# Side-chain changes in a minibinder against a DUF600 family protein

The target is a DUF600 family protein from the Rhizobium/Agrobacterium group.

Target sequence: MSDNSGLVGDLVAVIMNSSEIEQQNWEEFSLVIAYDDDGVSETYGYSYDTNGEWEAIAVRPRLVRQEAGAYRDWLKQENDKAFIKMLLQFNRSNNGFNVDLEYENPARWSVTPSNLGEMTKELRPQLRS

Starting binder: HEEEEEEEEELLRKLKISLHRFQKKFKHRTAKAFYKILANKVEKLQEELADGANPKKLEKKVKKLKKAIKKAEKKFAKKEAKKQ

Folding the sequences together gives this model.
Amino acid sequence: MSDNSGLVGDLVAVIMNSSEIEQQNWEEFSLVIAYDDDGVSETYGYSYDTNGEWEAIAVRPRLVRQEAGAYRDWLKQENDKAFIKMLLQFNRSNNGFNVDLEYENPARWSVTPSNLGEMTKELRPQLRS
Amino acid sequence: HEEEEEEEEELLRKLKISLHRFQKKFKHRTAKAFYKILANKVEKLQEELADGANPKKLEKKVKKLKKAIKKAEKKFAKKEAKKQ
Repeated sequence: MSDNSGLVGDLVAVIMNSSEIEQQNWEEFSLVIAYDDDGVSETYGYSYDTNGEWEAIAVRPRLVRQEAGAYRDWLKQENDKAFIKMLLQFNRSNNGFNVDLEYENPARWSVTPSNLGEMTKELRPQLRS
Repeated sequence: HEEEEEEEEELLRKLKISLHRFQKKFKHRTAKAFYKILANKVEKLQEELADGANPKKLEKKVKKLKKAIKKAEKKFAKKEAKKQ
């Protein structure tokens, strides 16, 4: 598992099998994974069902630490630079995914009490066929 | 060092109490969603304490998160007042 698709696939698999996600009726998810000096520092995001209804999700950082860390380490070697945040989006109906990386702005994709409703739309995947 | 660890545990316990009060006070869907974000951050701090994190660094993070909880309480209280 040393290529982009394989490493992302391993991470998606861990997220899908988490109790946080597995218990939900979902078609897609968006998960923001943030990193600090000690590795994965937080996750947060949303699941979306086939009608587009959202639920907030937060997968425990310890659960994804290995796979999320491996992807970041691999990409750092390829690009000489480590991203600080990642947006991972996945659609289980067609196995489509998207990864977006932030290298400099720790506020990117941040959810606040004021913007939470808008962020459910901003982070919504565009992965349907 | 031992005394600092006990102070950090007390700060974290007070933070958990504040988070619990937020959860009980605000039942709206968006408040519940934000509670999940805050709870995830608190759990991370618990792991850092257990792993022997630097006491001053941990204290800083706890205080910052406590302020974030207070800000959220204020914002969600305003939203509930407007609905009335």

All structures and effects described here come from comparing computed predictions, not from measurement.

## Trial 1: Phe34 to Gly, Asn40 to Ala, Lys56 to Tyr

In the starting binder, the first parent, Phe34 lies against target Thr112, Pro113 and Leu116. Binder Asn40 hydrogen-bonds to the target backbone at Thr43 and Val59, while Lys56 has no steady partner. With Gly, Ala and Tyr introduced, predicted affinity falls, and the parent stays. No reliable binding pose emerges, possibly because two contacting side chains shrink and glycine destabilizes the helix.

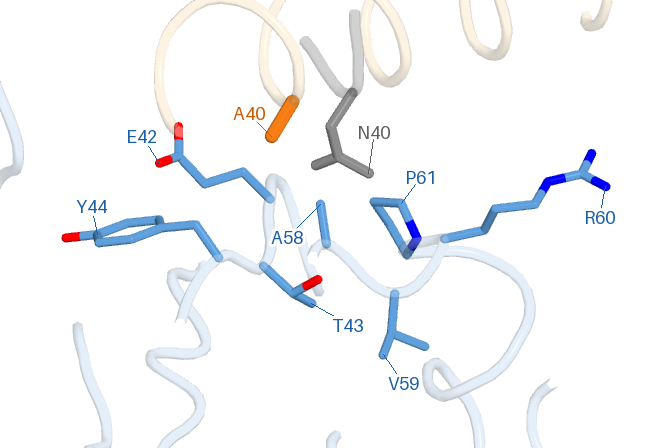
Asn40 to Ala, overlaid on the parent's pose near target Thr43 and Val59, with the old side chain gray, the new orange and target residues blue. In every panel, a dashed line is a polar contact in that particular model; some don't hold up in repeat predictions, and the text doesn't count them.

## Trial 2: Phe34 to Tyr, Ile37 to Trp

Binder Phe34 covers the target's Pro113 patch, and Ile37 touches target Val111. Assuming the binder acquires Tyr and Trp here, the complex is predicted to be more stable, and both are carried forward. Tyr34 keeps the old contacts, while Trp37 reaches target Tyr44 as well as Val111. The larger ring probably buries more nonpolar surface, although neither change is tested alone.

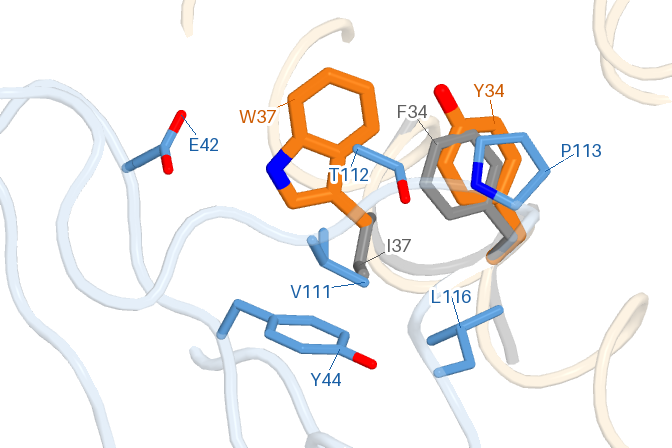
Phe34 to Tyr and Ile37 to Trp, with target Tyr44, Val111 and Pro113.

## Trial 3: Trp37 to Lys

Binder Trp37 rests against target Tyr44 and Val111. Swapped into the parent, Lys severely impairs predicted binding and is dropped. The binder cannot be placed reliably, suggesting that a flexible, charged chain is a poor substitute for a broad ring on this hydrophobic surface.

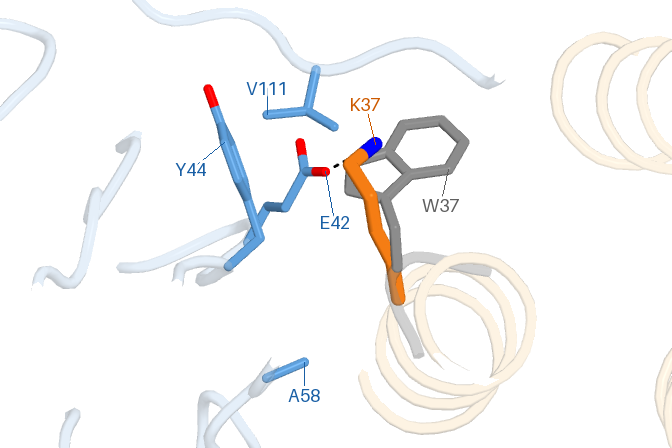
Trp37 to Lys, with target Tyr44 and Val111.

## Trial 4: Lys44 to Leu, Phe76 to Lys

Binder Lys44 touches target Ser41 and Pro61 and hydrogen-bonds to the Val40 backbone, while Phe76 meets target Pro113. With Leu44 and Lys76 introduced, computed affinity falls, and neither is kept. Leu44 retains the packing without the hydrogen bond, and Lys76 finds no steady partner. Salt bridges to target Glu20 and Glu53 also disappear, and these losses apparently outweigh gains elsewhere.

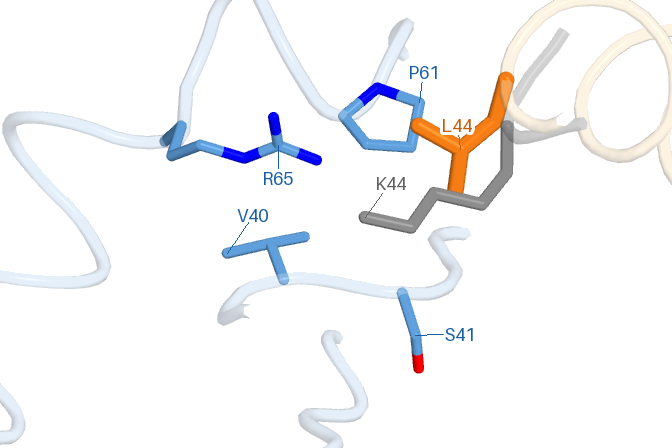
Lys44 to Leu, with target Val40, Ser41 and Pro61.

## Trial 5: Asn40 to Asp

Binder Asn40 hydrogen-bonds to the target's Thr43 side chain and to its backbone at Thr43 and Val59. If the binder acquires Asp, the complex is expected to be far less stable, so Asn stays. No dependable pose results. Aspartate lacks the amide's hydrogen-bond donor, which this parent's arrangement around Thr43 may require.

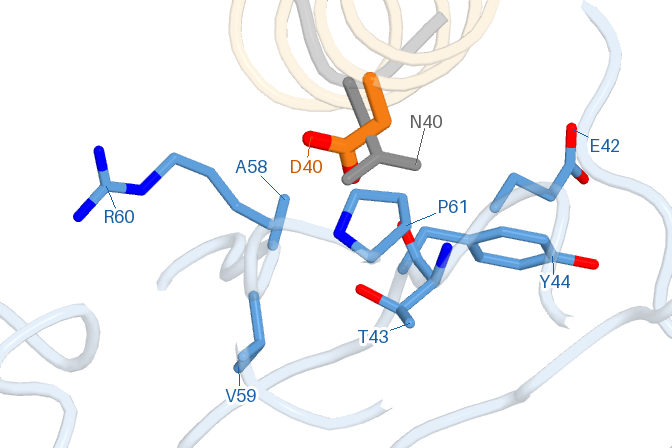
Asn40 to Asp, with target Thr43 and Val59.

## Trial 6: Thr30 to Lys

Binder Thr30 only grazes target Leu116. Swapped into the parent, Lys boosts predicted binding and is carried forward. It packs against Leu116, probably because its long hydrocarbon stem spans a gap that threonine cannot.

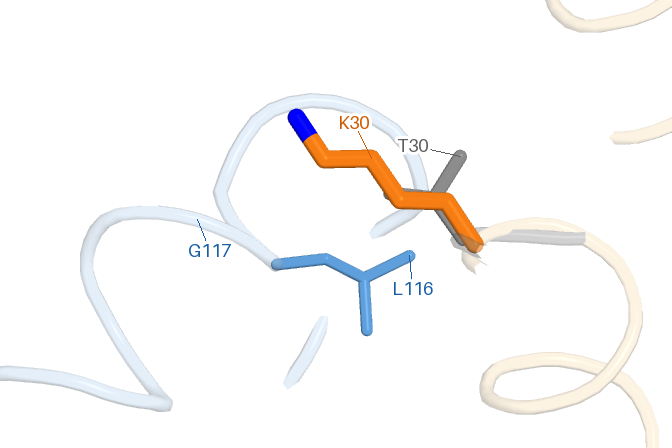
Thr30 to Lys, with target Leu116 and Gly117.

## Trial 7: Glu47 to Ser, Lys61 to Ala

Binder Glu47 lies against target Arg62 and hydrogen-bonds to its backbone, while Lys61 forms a salt bridge with target Asp36. With Ser and Ala introduced, modelled affinity falls sharply, and the parent stays. The pose becomes uncertain, plausibly because these short, neutral residues reach neither partner.

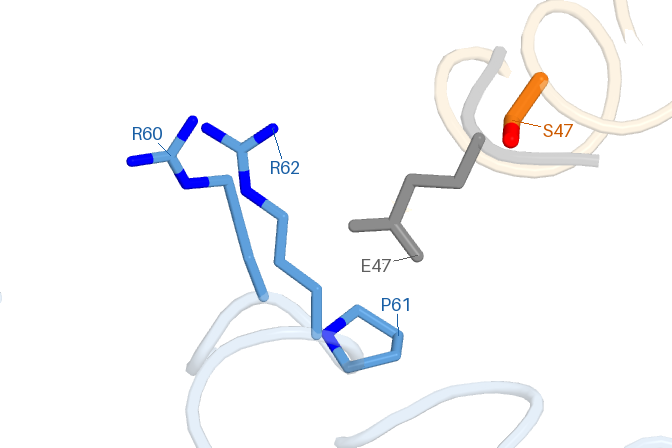
Glu47 to Ser, with target Arg60, Pro61 and Arg62.

## Trial 8: Asn40 to Asp

In the parent now carrying Lys30, Asn40 still bonds to target Thr43 and Val59. Assuming this binder acquires Asp, the predicted complex is again far less stable, and the change is dropped. No reliable pose is found, consistent with the same need for a donor in this setting.

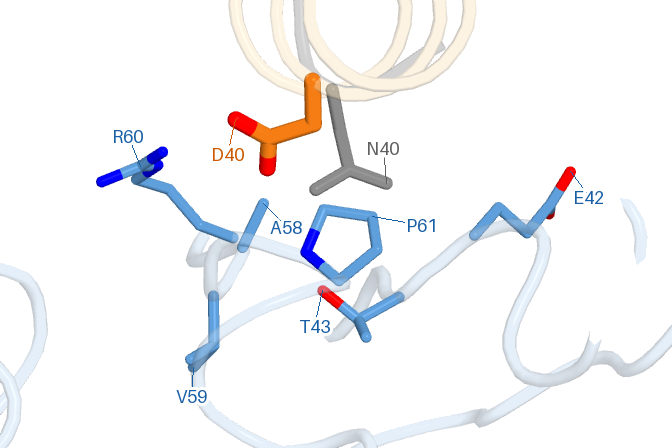
Asn40 to Asp, overlaid on the parent's pose near target Thr43 and Val59.

## Trial 9: Lys44 to Arg, Glu47 to Ala, Glu48 to Asp, Asp51 to Gly

Along the binder's second helix, Lys44 contacts target Val40, Ser41 and Pro61, Glu47 and Asp51 engage target Arg62, and Glu48 sits near the like-charged target Asp36 and Asp38. Placed in the parent, the four changes greatly impair computed binding and are discarded. The pose is unresolved. Removing both partners of Arg62 is one plausible cause.

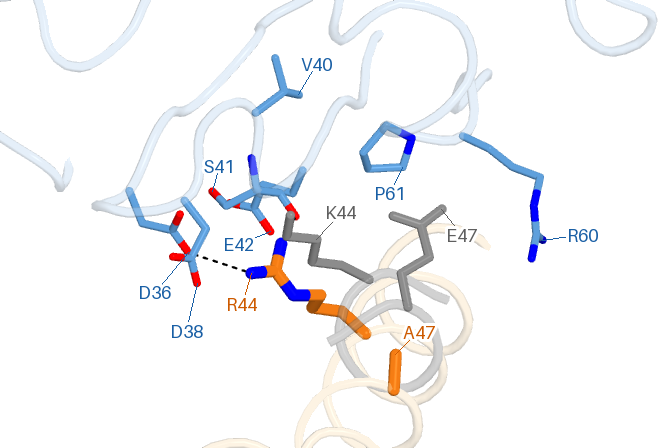
Lys44 to Arg and Glu47 to Ala, with target Ser41, Arg60 and Pro61.

## Trial 10: Lys36 to Asp, Phe76 to Asp

Binder Lys36 pairs with target Glu20 and touches Ala56, while Phe76 rests on target Pro113. With both aspartates introduced, predicted affinity drops steeply, and neither is kept. No trustworthy pose remains. Asp36 may repel Glu20, and Asp76 probably cannot replace a ring against proline.

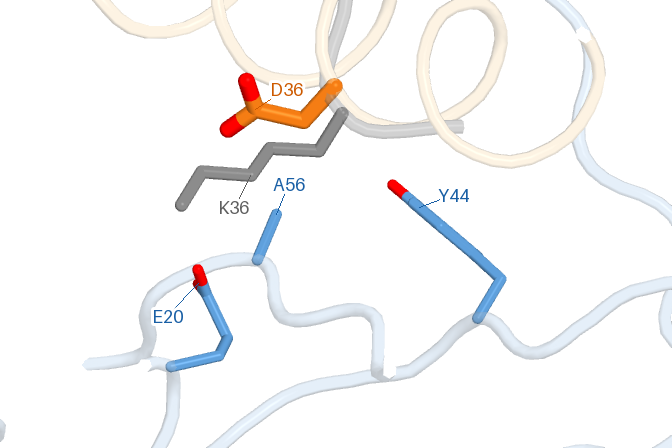
Lys36 to Asp, overlaid on the parent's pose near target Glu20 and Ala56.

## Trial 11: Tyr34 to Asp, Glu43 to Trp, Lys75 to Met, Lys79 to Phe

Binder Tyr34, Lys75 and, marginally, Lys79 meet target Pro113, while Glu43 touches target Arg60. Should the binder acquire all four changes, the complex is expected to be much less stable, so the parent stays. Placement is unreliable. A charge at position 34, facing a nonpolar patch, is a likely but unisolated cause.

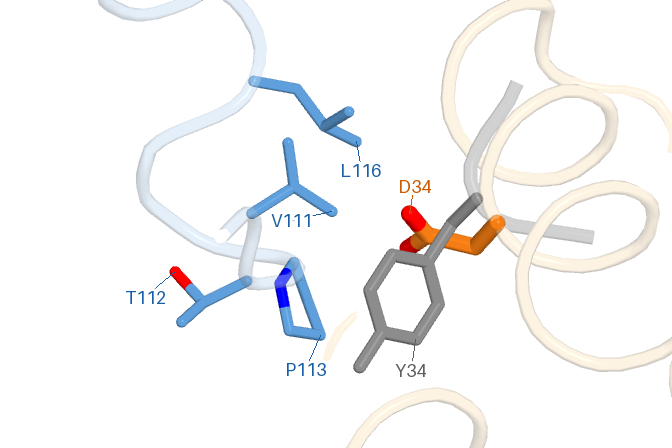
Tyr34 to Asp, overlaid on the parent's pose near target Pro113 and Leu116.

## Trial 12: Lys36 to Leu, Glu47 to Gln, Lys75 to Phe, Lys79 to Leu

Binder Lys36 contacts target Glu20 and Ala56, Glu47 engages target Arg62, and Lys75 and Lys79 border target Pro113. Swapped into the parent, this set strongly impairs modelled binding and is dropped. Without a dependable pose, the contacts cannot show which change is responsible.

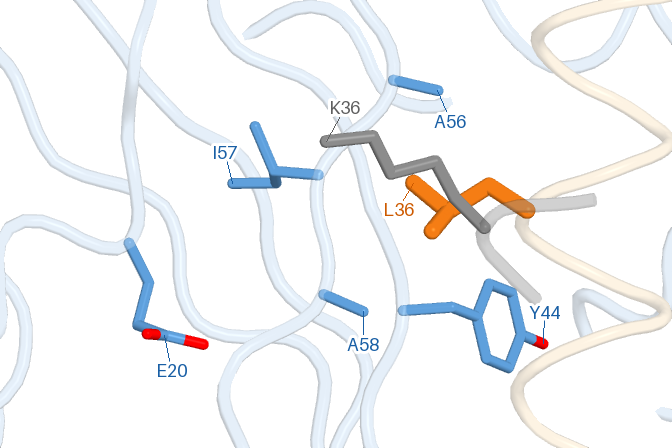
Lys36 to Leu, with target Glu20, Ala56 and Ile57.

## Trial 13: Lys36 to Val

Binder Lys36 forms a salt bridge with target Glu20 and touches Ala56. With Val introduced, predicted affinity rises, and this design becomes the parent. Val36 gives up the bridge and lies against target Ala56, Ile57 and Ala58. Compact nonpolar packing seems worth more here than the charge pair.

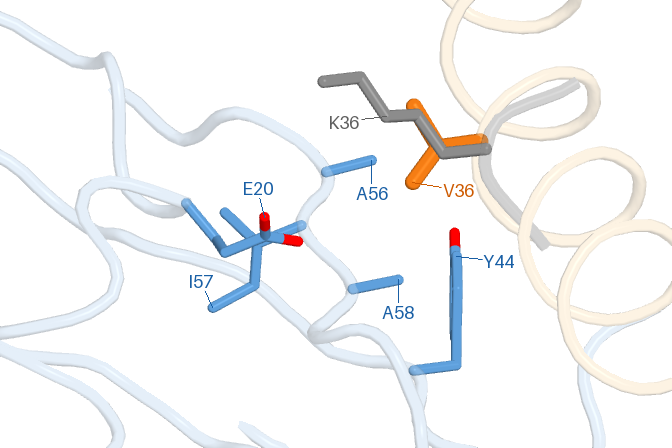
Lys36 to Val, with target Ala56, Ile57 and Ala58.

## Trial 14: Lys41 to Asn, Lys44 to Asp, Lys75 to Glu, Lys79 to Met

Binder Lys41 pairs with target Glu42, and Lys44 contacts target Val40, Ser41 and Pro61. Binder Lys75 touches target Pro113, which Lys79 only brushes. Assuming the binder acquires all four changes, the computed complex is more stable, and all are carried forward.

Asn41 hydrogen-bonds to Glu42, Asp44 keeps the Pro61 contact, and Glu75 and Met79 both rest on Pro113. Binder Tyr34 and Asn40 gain hydrogen bonds to the target backbone at Val111 and Arg60. Better proline coverage and less positive charge near the target's arginines may both contribute.

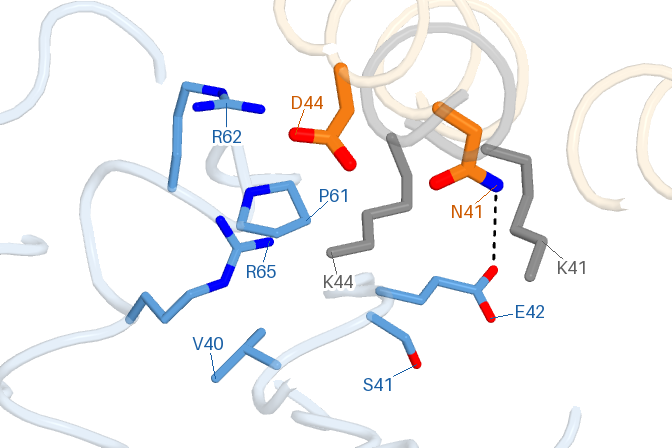
Lys44 to Asp and Lys41 to Asn, with target Glu42, Pro61 and Arg65.

## Trial 15: Tyr34 to Leu, Trp37 to Tyr, Glu43 to Tyr, Met79 to Leu

Binder Trp37 now touches target Tyr44, Gly45, Tyr46, Ala56, Val111 and Leu116, and hydrogen-bonds to the backbone at Gly45 and Ile57. Binder Tyr34 and Met79 cover target Pro113, and Glu43 grazes target Arg60. Swapped into the parent, these changes severely impair predicted binding and are discarded. No clear pose survives, perhaps because smaller residues at 34 and 37 underfill the interface.

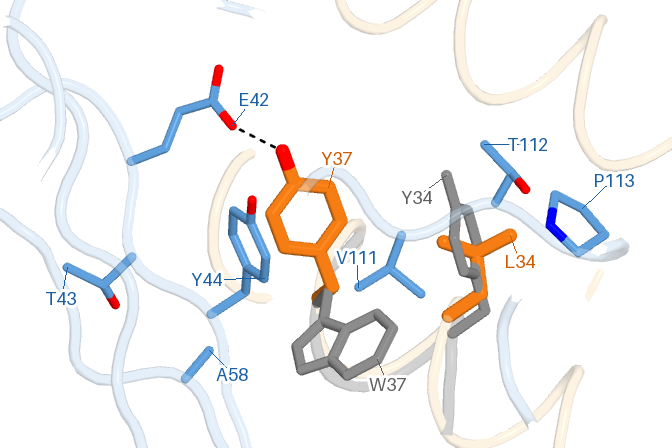
Trp37 to Tyr and Tyr34 to Leu, with target Tyr44, Val111 and Pro113.

## Trial 16: Lys78 to Ala

Lys78, on the binder's third helix, makes no lasting target contact. With Ala introduced, predicted affinity holds about steady, and the parent stays. Ala78 also lacks a partner, which likely explains the indifference.

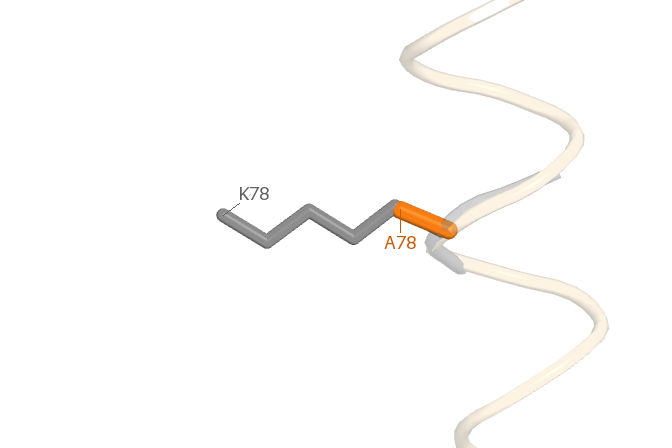
Lys78 to Ala, with no target residue near enough to draw.

## Trial 17: Tyr34 to Ile, Asn40 to Gln, Asn41 to Arg

Binder Tyr34 contacts target Val111, Thr112, Pro113 and Leu116. Binder Asn40 bonds to the target backbone at Val59 and Arg60, and Asn41 to target Glu42. If the binder acquires these changes, the complex is predicted to be far less stable, so none is kept. Ile34 reaches only Leu116, and Gln40 packs without the backbone bonds. New salt bridges, including Arg41 with Glu42, apparently fail to compensate.

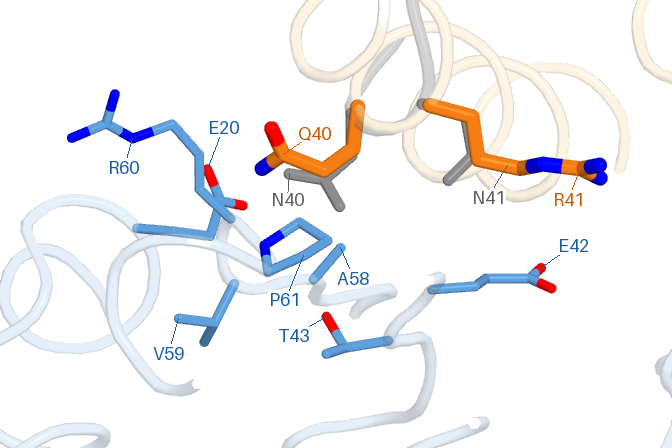
Asn40 to Gln and Asn41 to Arg, with target Glu42, Val59 and Arg60.

## Trial 18: Glu8 to Val, Asn40 to Asp, Ala68 to Lys

Binder Glu8 and Ala68 have no steady partners, while Asn40 bonds to the target backbone at Val59 and Arg60. Swapped into the parent, the three changes boost predicted binding and are kept. Asp40 forms a salt bridge with target Arg60, Lys68 forms one with target Glu42, and Val8 stays out of contact.

Unlike in trials 5 and 8, the replaced Asn40 no longer bonds to target Thr43, and neighboring binder lysines 41 and 44 are gone. This altered setting may accommodate aspartate, or the accompanying changes may offset its cost.

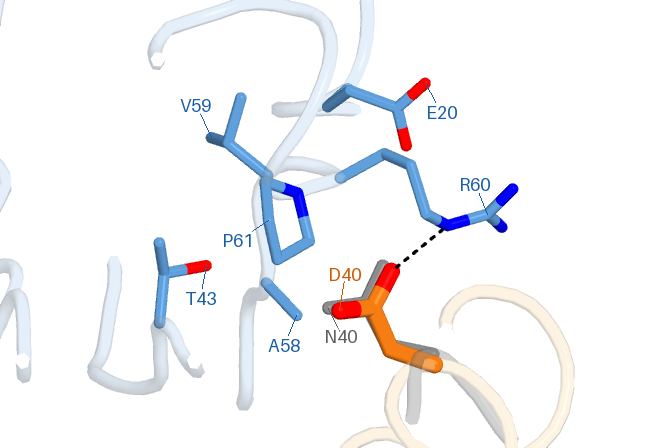
Asn40 to Asp, with target Ala58, Val59 and Arg60.

## The final design and what the target favors

The design from trial 18 is the best overall, with a confidently modelled interface and far better predicted binding than the start.

Final binder: HEEEEEEVEELLRKLKISLHRFQKKFKHRKAKAYYVWLADNVEDLQEELADGANPKKLEKKVKKLKKKIKKAEKEFAKMEAKKQ

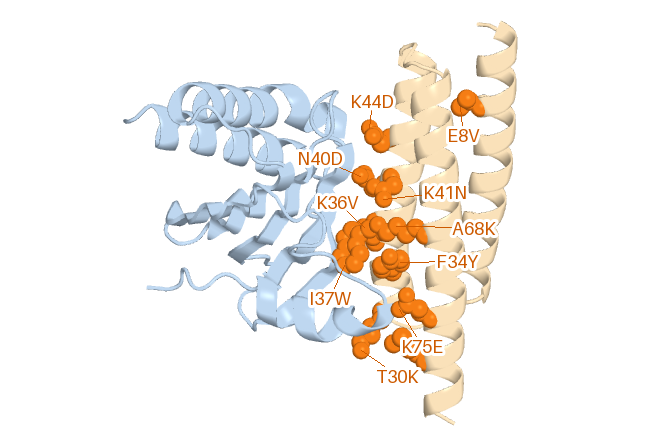
The final complex, with the target pale blue, the binder pale orange and side chains that differ from the start as orange spheres.

The predictions favor an aromatic center on the binder's second helix: Trp37 against target Tyr44, Tyr46 and Val111, and Tyr34 over target Thr112, Pro113 and Leu116. Around it, they favor a compact Val36 against target Ala56 and Ile57, and a long Lys30 reaching target Leu116. Binder Arg29 and Ala33, never varied, lie on target Trp54, while Glu75, Phe76 and Met79 on the third helix enclose target Pro113.

Beyond this center, the predictions favor complementary polar groups. Acidic binder residues at 40, 44 and 47 face target Arg60, Arg62 and Arg65, binder lysines 57, 61 and 68 pair with target Asp38, Asp36 and Glu42, and binder Asn41 hydrogen-bonds to Glu42. Position 40 depends on context: Asn is preferred while it bonds to target Thr43, and Asp succeeds only alongside other changes.

The predictions argue most directly against lysine at binder position 37. Less certainly, because the changes come in groups, they also disfavor removing the rings at 34 and 76 or the acid at 47.